The target is a polymer-forming cytoskeletal protein from Gammaproteobacteria.

Target sequence: MFKGKDDKTQNISNNTPSKLDTLLGQNTKLNGDISFNGVFHLDGTVSGSLVGTQNDDILTISETGVVEGKIVVANIVINGTVKGDITSVGKIEVASKANIEGNVYYNNIEMEAGSKINGQLIYQDKDGANNISSIEEKKSKKD

Starting minibinder sequence: SNKSEVRFRLGGPDVELRREDDIAYFGIADPDTSIEFKFNLESADERAGLVRAMRLVAAKAAAQ

This is the structural model for those sequences.
Amino acid sequence: MFKGKDDKTQNISNNTPSKLDTLLGQNTKLNGDISFNGVFHLDGTVSGSLVGTQNDDILTISETGVVEGKIVVANIVINGTVKGDITSVGKIEVASKANIEGNVYYNNIEMEAGSKINGQLIYQDKDGANNISSIEEKKSKKD
Amino acid sequence: SNKSEVRFRLGGPDVELRREDDIAYFGIADPDTSIEFKFNLESADERAGLVRAMRLVAAKAAAQ
């Protein structure tokens, strides 16, 4: 029998209760750079870079999520909008409502029907992804 | 150099705000996840971003 207090509906529907509260809700826009470790879920808009530094990091961009800038995250699930380049050394899933404008550097990619990529899909093995990071660090000092 | 740091704990995630020159770093950490925002304080939009990030974290901490 139910306790009756918190189970007002009595039909315990399967929601994703472990999905953490999205820090950036769909009406929120943030100008700045973000780095994270773990799982990051984006419902709002970020204008800047979005970087995960570990191989088990996961970025999820929901249907309302928008990134205007560079994404470098090992594992990515996209169902929203990205304007900029994406680098994924793990797996990238491009869901049916995704709209990507830019180049996608991938090792393992899955695309659903309806997804849109207006840019290049560039296959990289794991050594190629390291080269991308090295290129960004090649700004020389003035000697 | 202008360095300042504020750290506090509210029974939830650890929160850190520090500044180096014109860059503010606003970090949030709990056992499973860490997030760090970087804001250029010379930009009005990014100063607004900092305030917004702090408000969002405060709201999440209150919901516990």

All structures and binding outcomes described here come from prediction, not from measurement.

Trial 1 introduces A53F into the helix of the starting binder, which serves as the reference until a variant outranks it. The mutation is predicted to impair binding to the target. Binder A53 only grazes target L30, and with phenylalanine in its place the complex cannot be modelled reliably. The ring may be too bulky for this spot, and A53 is retained.

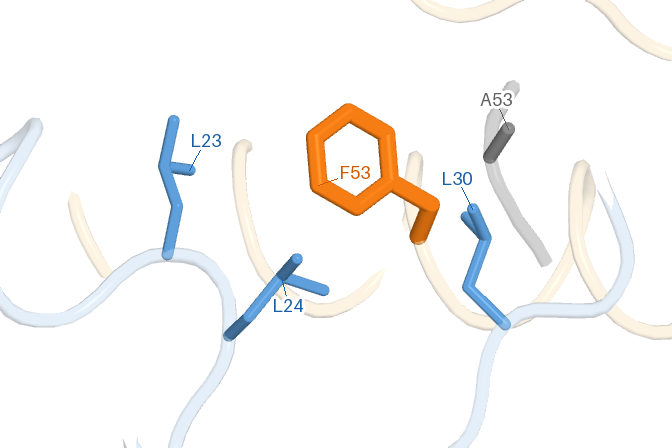
The A53F site with target L23, L24 and L30; in the close-ups the old side chain is gray, the new one orange and the target's residues blue. Each close-up shows one of several predicted models, with close polar atoms joined by dashes; only those that persist from model to model count as bonds in the text.

Trial 2 combines two helix mutations, V57M and K60V. For this binder, the pair is expected to hinder binding. In the reference, binder V57 lightly touches target L23, and binder K60 brushes target T22 and L23. The variant lengthens one side chain and strips the charge from the other, and it has no dependable placement on the target. This comparison cannot separate the two effects, and neither mutation is kept.

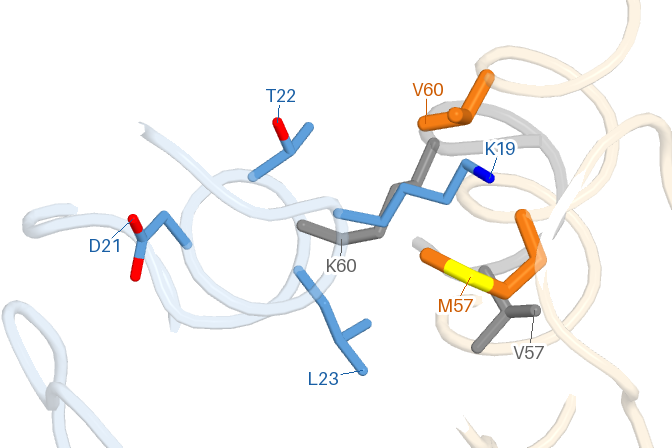
The V57M and K60V sites with target K19, D21, T22 and L23.

Trial 3 tests V57M alone. Computed against the reference, the outcome is negative for binding. The light contact between binder V57 and target L23 again gives way to an uncertain binding mode, perhaps because the longer methionine fits poorly where a compact valine sits. V57M is thus unfavorable by itself, although the effect of K60V remains unknown. Valine stays.

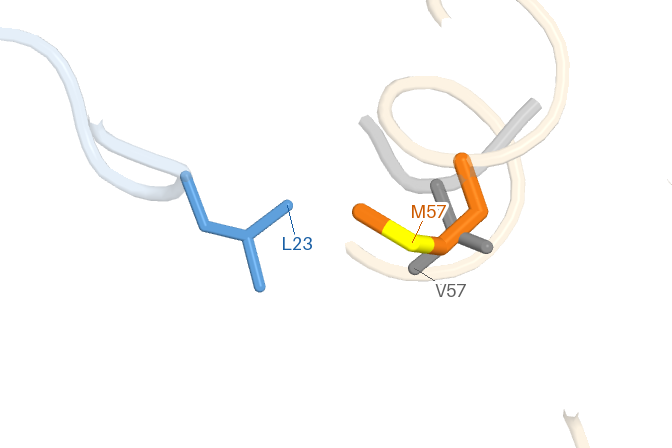
The V57M variant laid onto the earlier design's pose, with target L23.

Trial 4 makes I28V in the binder's third strand. The modelled interface after this mutation is plausibly more stable. Binder I28 makes only marginal contact with target L23, whereas V28 rests against target L20. Both side chains are hydrophobic and β-branched, as suits a strand, and removing one carbon may let this part of the sheet settle more comfortably against the target. The variant becomes the reference.

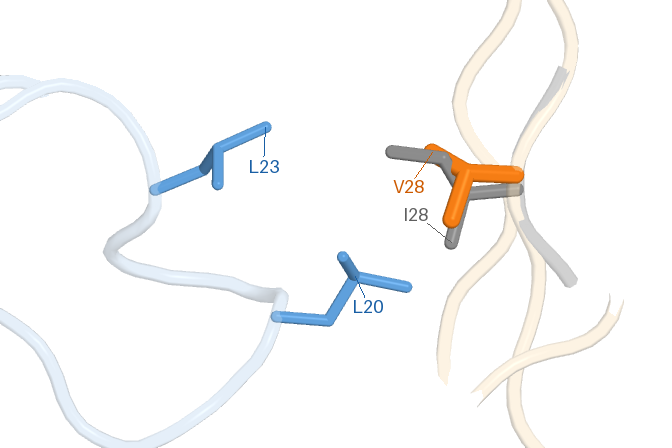
The I28V site with target L20 and L23.

Trial 5 pairs R7L, in the first strand, with D32Y, in a loop. Swapped into the reference, these mutations boost predicted binding. Binder position 7 has no persistent target contact as either arginine or leucine. Binder D32 skims target N37 and G38, and Y32 extends these light contacts to target P17 and S18, while the binder shifts on the target. The broader, uncharged ring may contribute, but neither mutation can be credited alone. Both are carried forward.

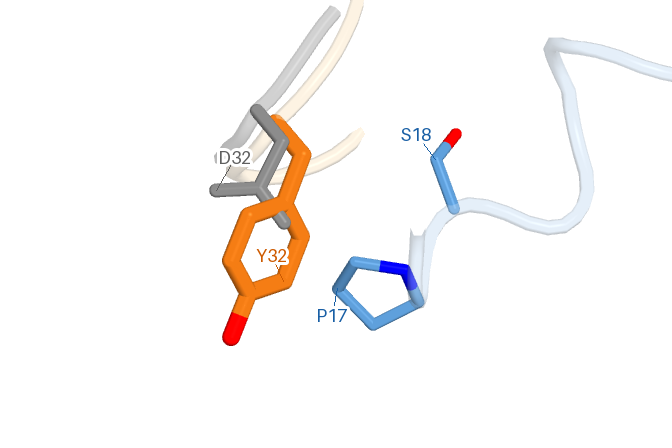
The D32Y site with target P17 and S18.

Trial 6 shortens an acidic helix residue with E46D. For this binder, the mutation greatly hinders predicted binding. Binder E46 lies against target N31 and G32, which D46 scarcely reaches, and the contact between binder P13 and target L20 also disappears. Since the charge is unchanged, the loss probably reflects shorter reach or the lower helix propensity of aspartate. The reference keeps E46.

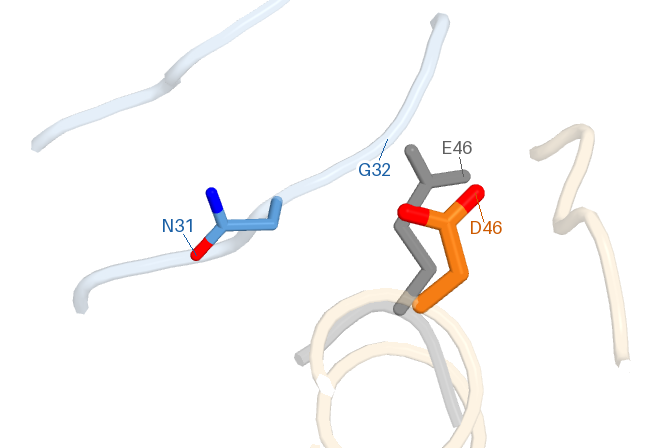
The E46D site with target N31 and G32.

Trial 7 places methionine in the helix with A53M. Relative to the reference, the computed outcome is negative for binding. Where binder A53 hardly meets target L30, M53 packs against both target L24 and L30. Elsewhere, binder I35 gains contact with target F36, and binder F39 loses contact with target N31. The contacts alone do not explain the result. Together with A53F, it suggests that a large side chain here disturbs the seating of the helix, and alanine remains.

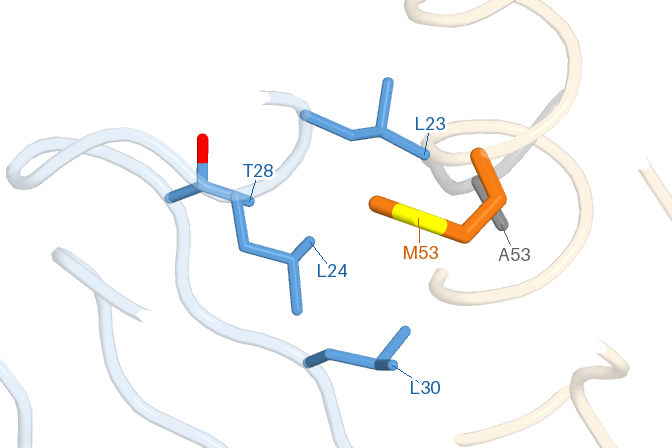
The A53M site with target L23, L24, T28 and L30.

Trial 8 makes T33N in the binder's fourth strand. The predicted interface is plausibly less stable as a result. Binder T33 forms hydrogen bonds to target S18 and the backbone of target V39, and also presses against target L20. Asparagine preserves the hydrogen bonds but gives up the leucine contact. The likely difference is the methyl group of threonine, which lets one residue serve both polar and nonpolar neighbors. T33 is retained.

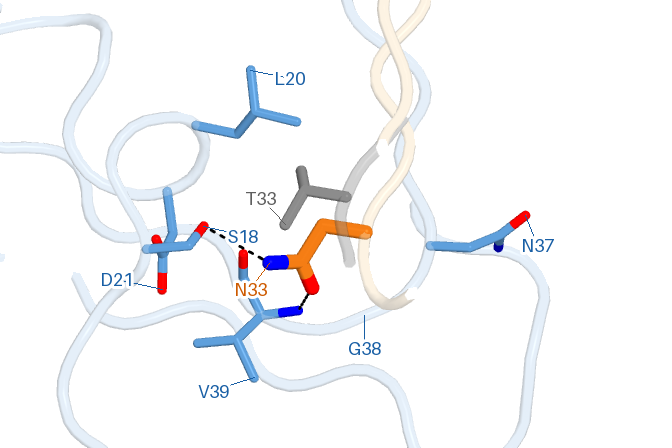
The T33N site with target S18, L20, D21, N37, G38 and V39.

Trial 9 adds a hydroxyl group in the same strand with F37Y. Introduced into the reference, it severely impairs predicted binding. Binder F37 nestles among target L23, L30 and I34, whereas the tyrosine variant yields no trustworthy model of the complex. Burying a hydroxyl without a hydrogen-bond partner is costly, and these aliphatic side chains offer none, which may explain the size of the effect. Phenylalanine stays.

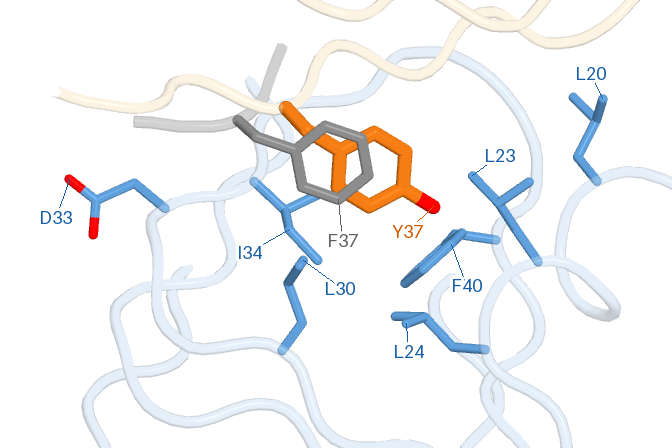
The F37Y site with target L20, L23, L24, L30, D33, I34 and F40.

Trial 10 combines A29L in the third strand with K38E in the fourth. For this binder, the combination is predicted to hinder binding greatly. Binder A29 grazes target L20, and binder K38 forms a main-chain hydrogen bond with target D33; the variant cannot be positioned with confidence. Glutamate could repel that aspartate, or leucine could crowd the interface, but the trial isolates neither. Both mutations are dropped.

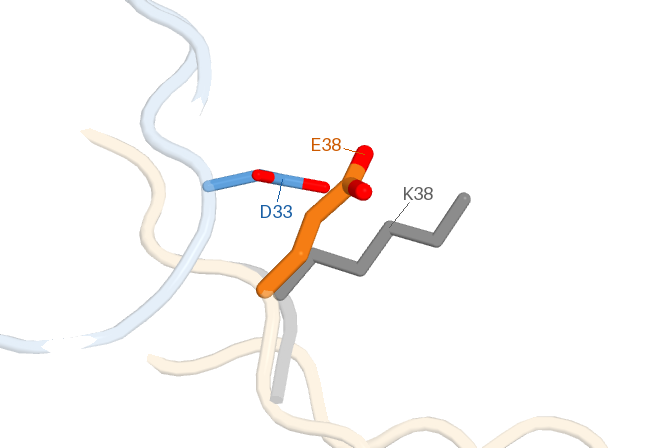
The K38E site with target D33, with the variant laid onto the earlier design's pose.

Trial 11 replaces a charged helix residue through R52L. Computed against the reference, the outcome is positive for binding. Binder R52 donates a hydrogen bond to the backbone of target K29, whereas L52 lies against target T28 and L30. Leucine appears to extend the nonpolar cover over target L30, which may be worth more than a hydrogen bond from a long, flexible side chain. R52L joins the reference.

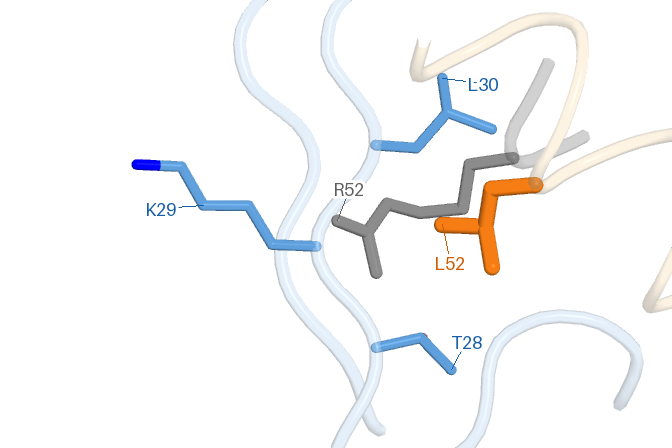
The R52L site with target T28, K29 and L30.

Trial 12 makes P13F in the binder's second strand. With this mutation, the modelled interface is plausibly more stable. Binder P13 contacts target L20, and F13 keeps that contact while adding target K19. An aromatic ring can cover both a leucine and the aliphatic stem of a lysine, which probably accounts for the gain. Replacing proline may also favor a regular strand. This variant is the new reference.

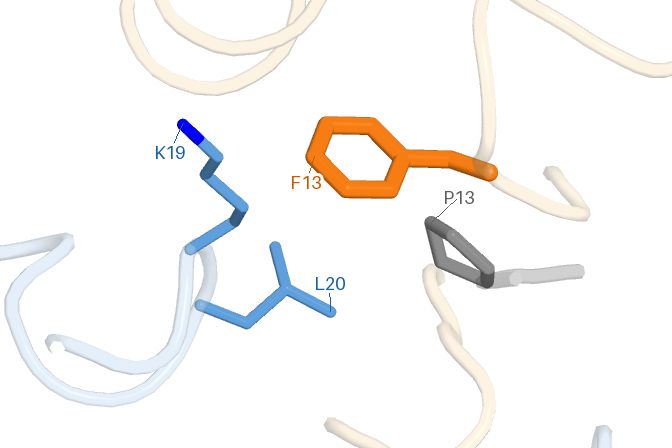
The P13F site with target K19 and L20.

Trial 13 introduces S34D in the fourth strand. Swapped into the reference, the mutation sharply impairs predicted binding. Binder S34 pairs with target N37 through a backbone hydrogen bond, and no well-defined complex emerges with aspartate. Although that bond does not use the side chain, it depends on the local conformation. Aspartate is a poor strand former and adds a charge, and either property might upset the pairing. S34 is kept.

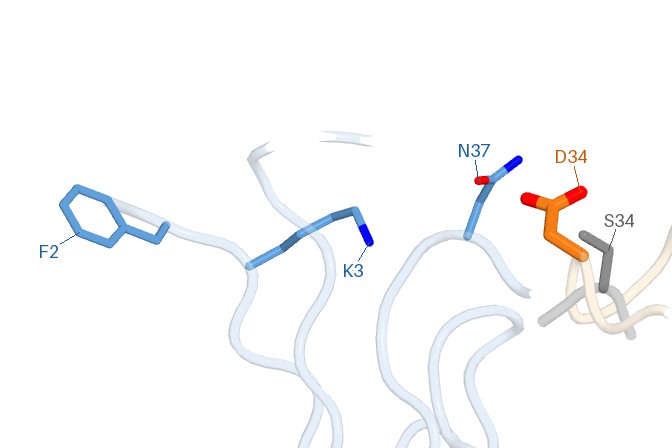
The S34D site with target F2, K3 and N37.

Trial 14 tests F13T in the second strand. For this binder, threonine is expected to hinder binding. The packing of binder F13 against target K19 and L20 is lost, and T13 makes no lasting target contact. Binder D30 and T33 gain hydrogen bonds to the backbones of target K19 and V39, respectively, but these apparently do not compensate. Since threonine suits strands well, the advantage of phenylalanine seems to lie in its nonpolar surface. F13 remains.

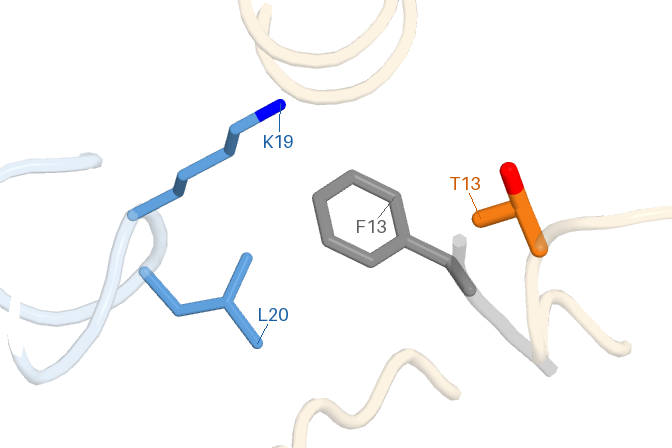
The F13T site with target K19 and L20.

Trial 15 puts an aromatic residue in the third strand with V28Y. The computed interface is plausibly less stable afterward. Binder V28 sits against target L20, but Y28 contacts target L23 instead, and binder F13, D30 and T33 all lose their packing with target L20. In exchange, binder T33 gains a hydrogen bond to the backbone of target V39, and binder K60 forms a salt bridge with target D21. The large ring seems to break up a cluster that matters more than these polar additions. Valine is retained.

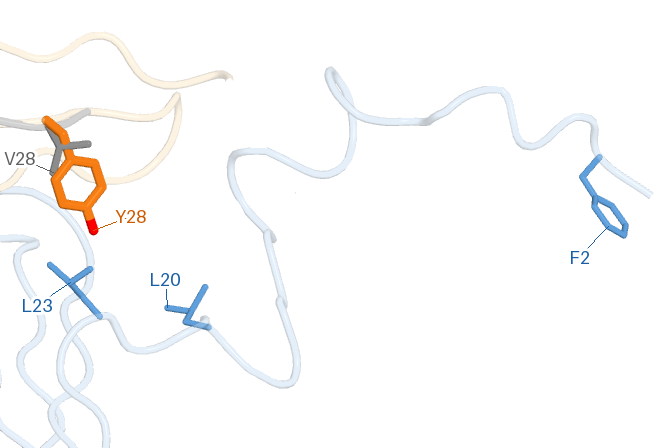
The V28Y site with target F2, L20 and L23.

Trial 16 makes K60I in the helix. Placed in the reference, it does not appreciably alter predicted binding. Binder K60 forms a hydrogen bond to target T22 and leans on target L23. Isoleucine keeps the leucine contact and trades the hydrogen bond for packing against target K19. The exchange appears roughly even, so a positive charge here seems dispensable. The reference, with K60, is unchanged.

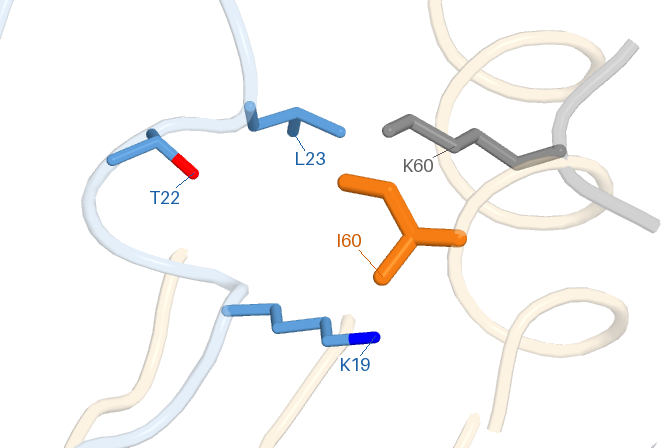
The K60I site with target K19, T22 and L23.

Trial 17 lengthens an acidic residue in the second strand with D14E. For this binder, the mutation is predicted to be essentially binding-neutral. Binder D14 only brushes target F2 and G4, and E14 has no consistent partner on the target. Binder Q64 also loses its contact with target K19. These interactions seem to contribute little, and the mutation is not adopted.

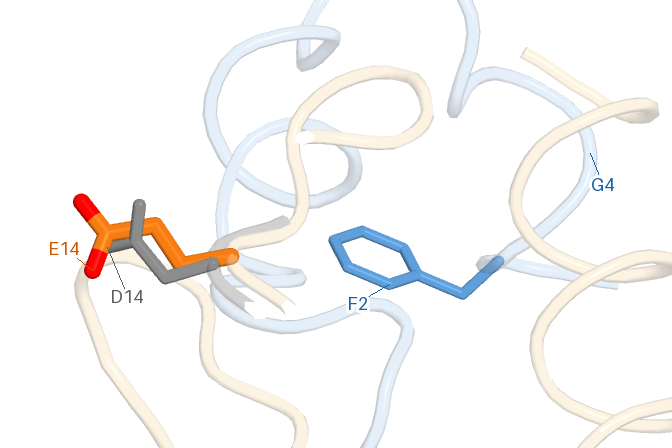
The D14E site with target F2 and G4.

The best design of the series is the reference established in trial 12, which carries R7L, P13F, I28V, D32Y and R52L. It ranks far above the starting binder in predicted binding, and its interface is modelled with confidence.

Final sequence: SNKSEVLFRLGGFDVELRREDDIAYFGVADPYTSIEFKFNLESADERAGLVLAMRLVAAKAAAQ

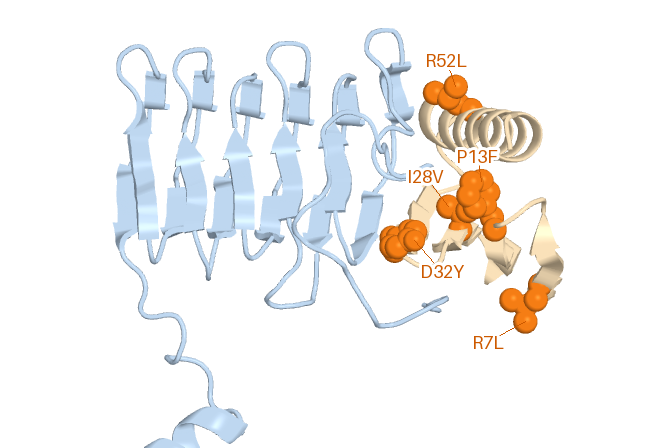
The whole final complex, with the target in pale blue, the binder in pale orange and the side chains that differ from the start as orange spheres.

Against this target, the predictions favor a binder that pairs one strand with the target's sheet and covers the hydrophobic residues alongside it. Binder S34, E36 and K38 form backbone hydrogen bonds with target N37, S35 and D33, respectively. The alternating positions supply nonpolar side chains: binder I35 meets target L20 and F40, binder F37 meets target L23, L30 and I34, and binder F39 lies over target L30, N31 and G32.

Around target L20, the preferred binder residues are an aromatic phenylalanine at 13, a compact valine at 28 and threonine at 33. On the binder's helix, the predictions favor the reach of glutamate at 46, leucine at 52 against target T28 and L30, and a small alanine at 53. Binder L56 and V57 cover target L23, as does position 60, where lysine and isoleucine fare about equally. Binder L7 and Y32 are supported only as a pair.

The models disfavor a hydroxyl on the binder's ring at 37, aspartate at 34 or 46, and the combination of A29L with K38E most strongly. They also argue against larger side chains at 28, 53 and 57, and against giving up packing on target L20, even in return for new hydrogen bonds or a salt bridge.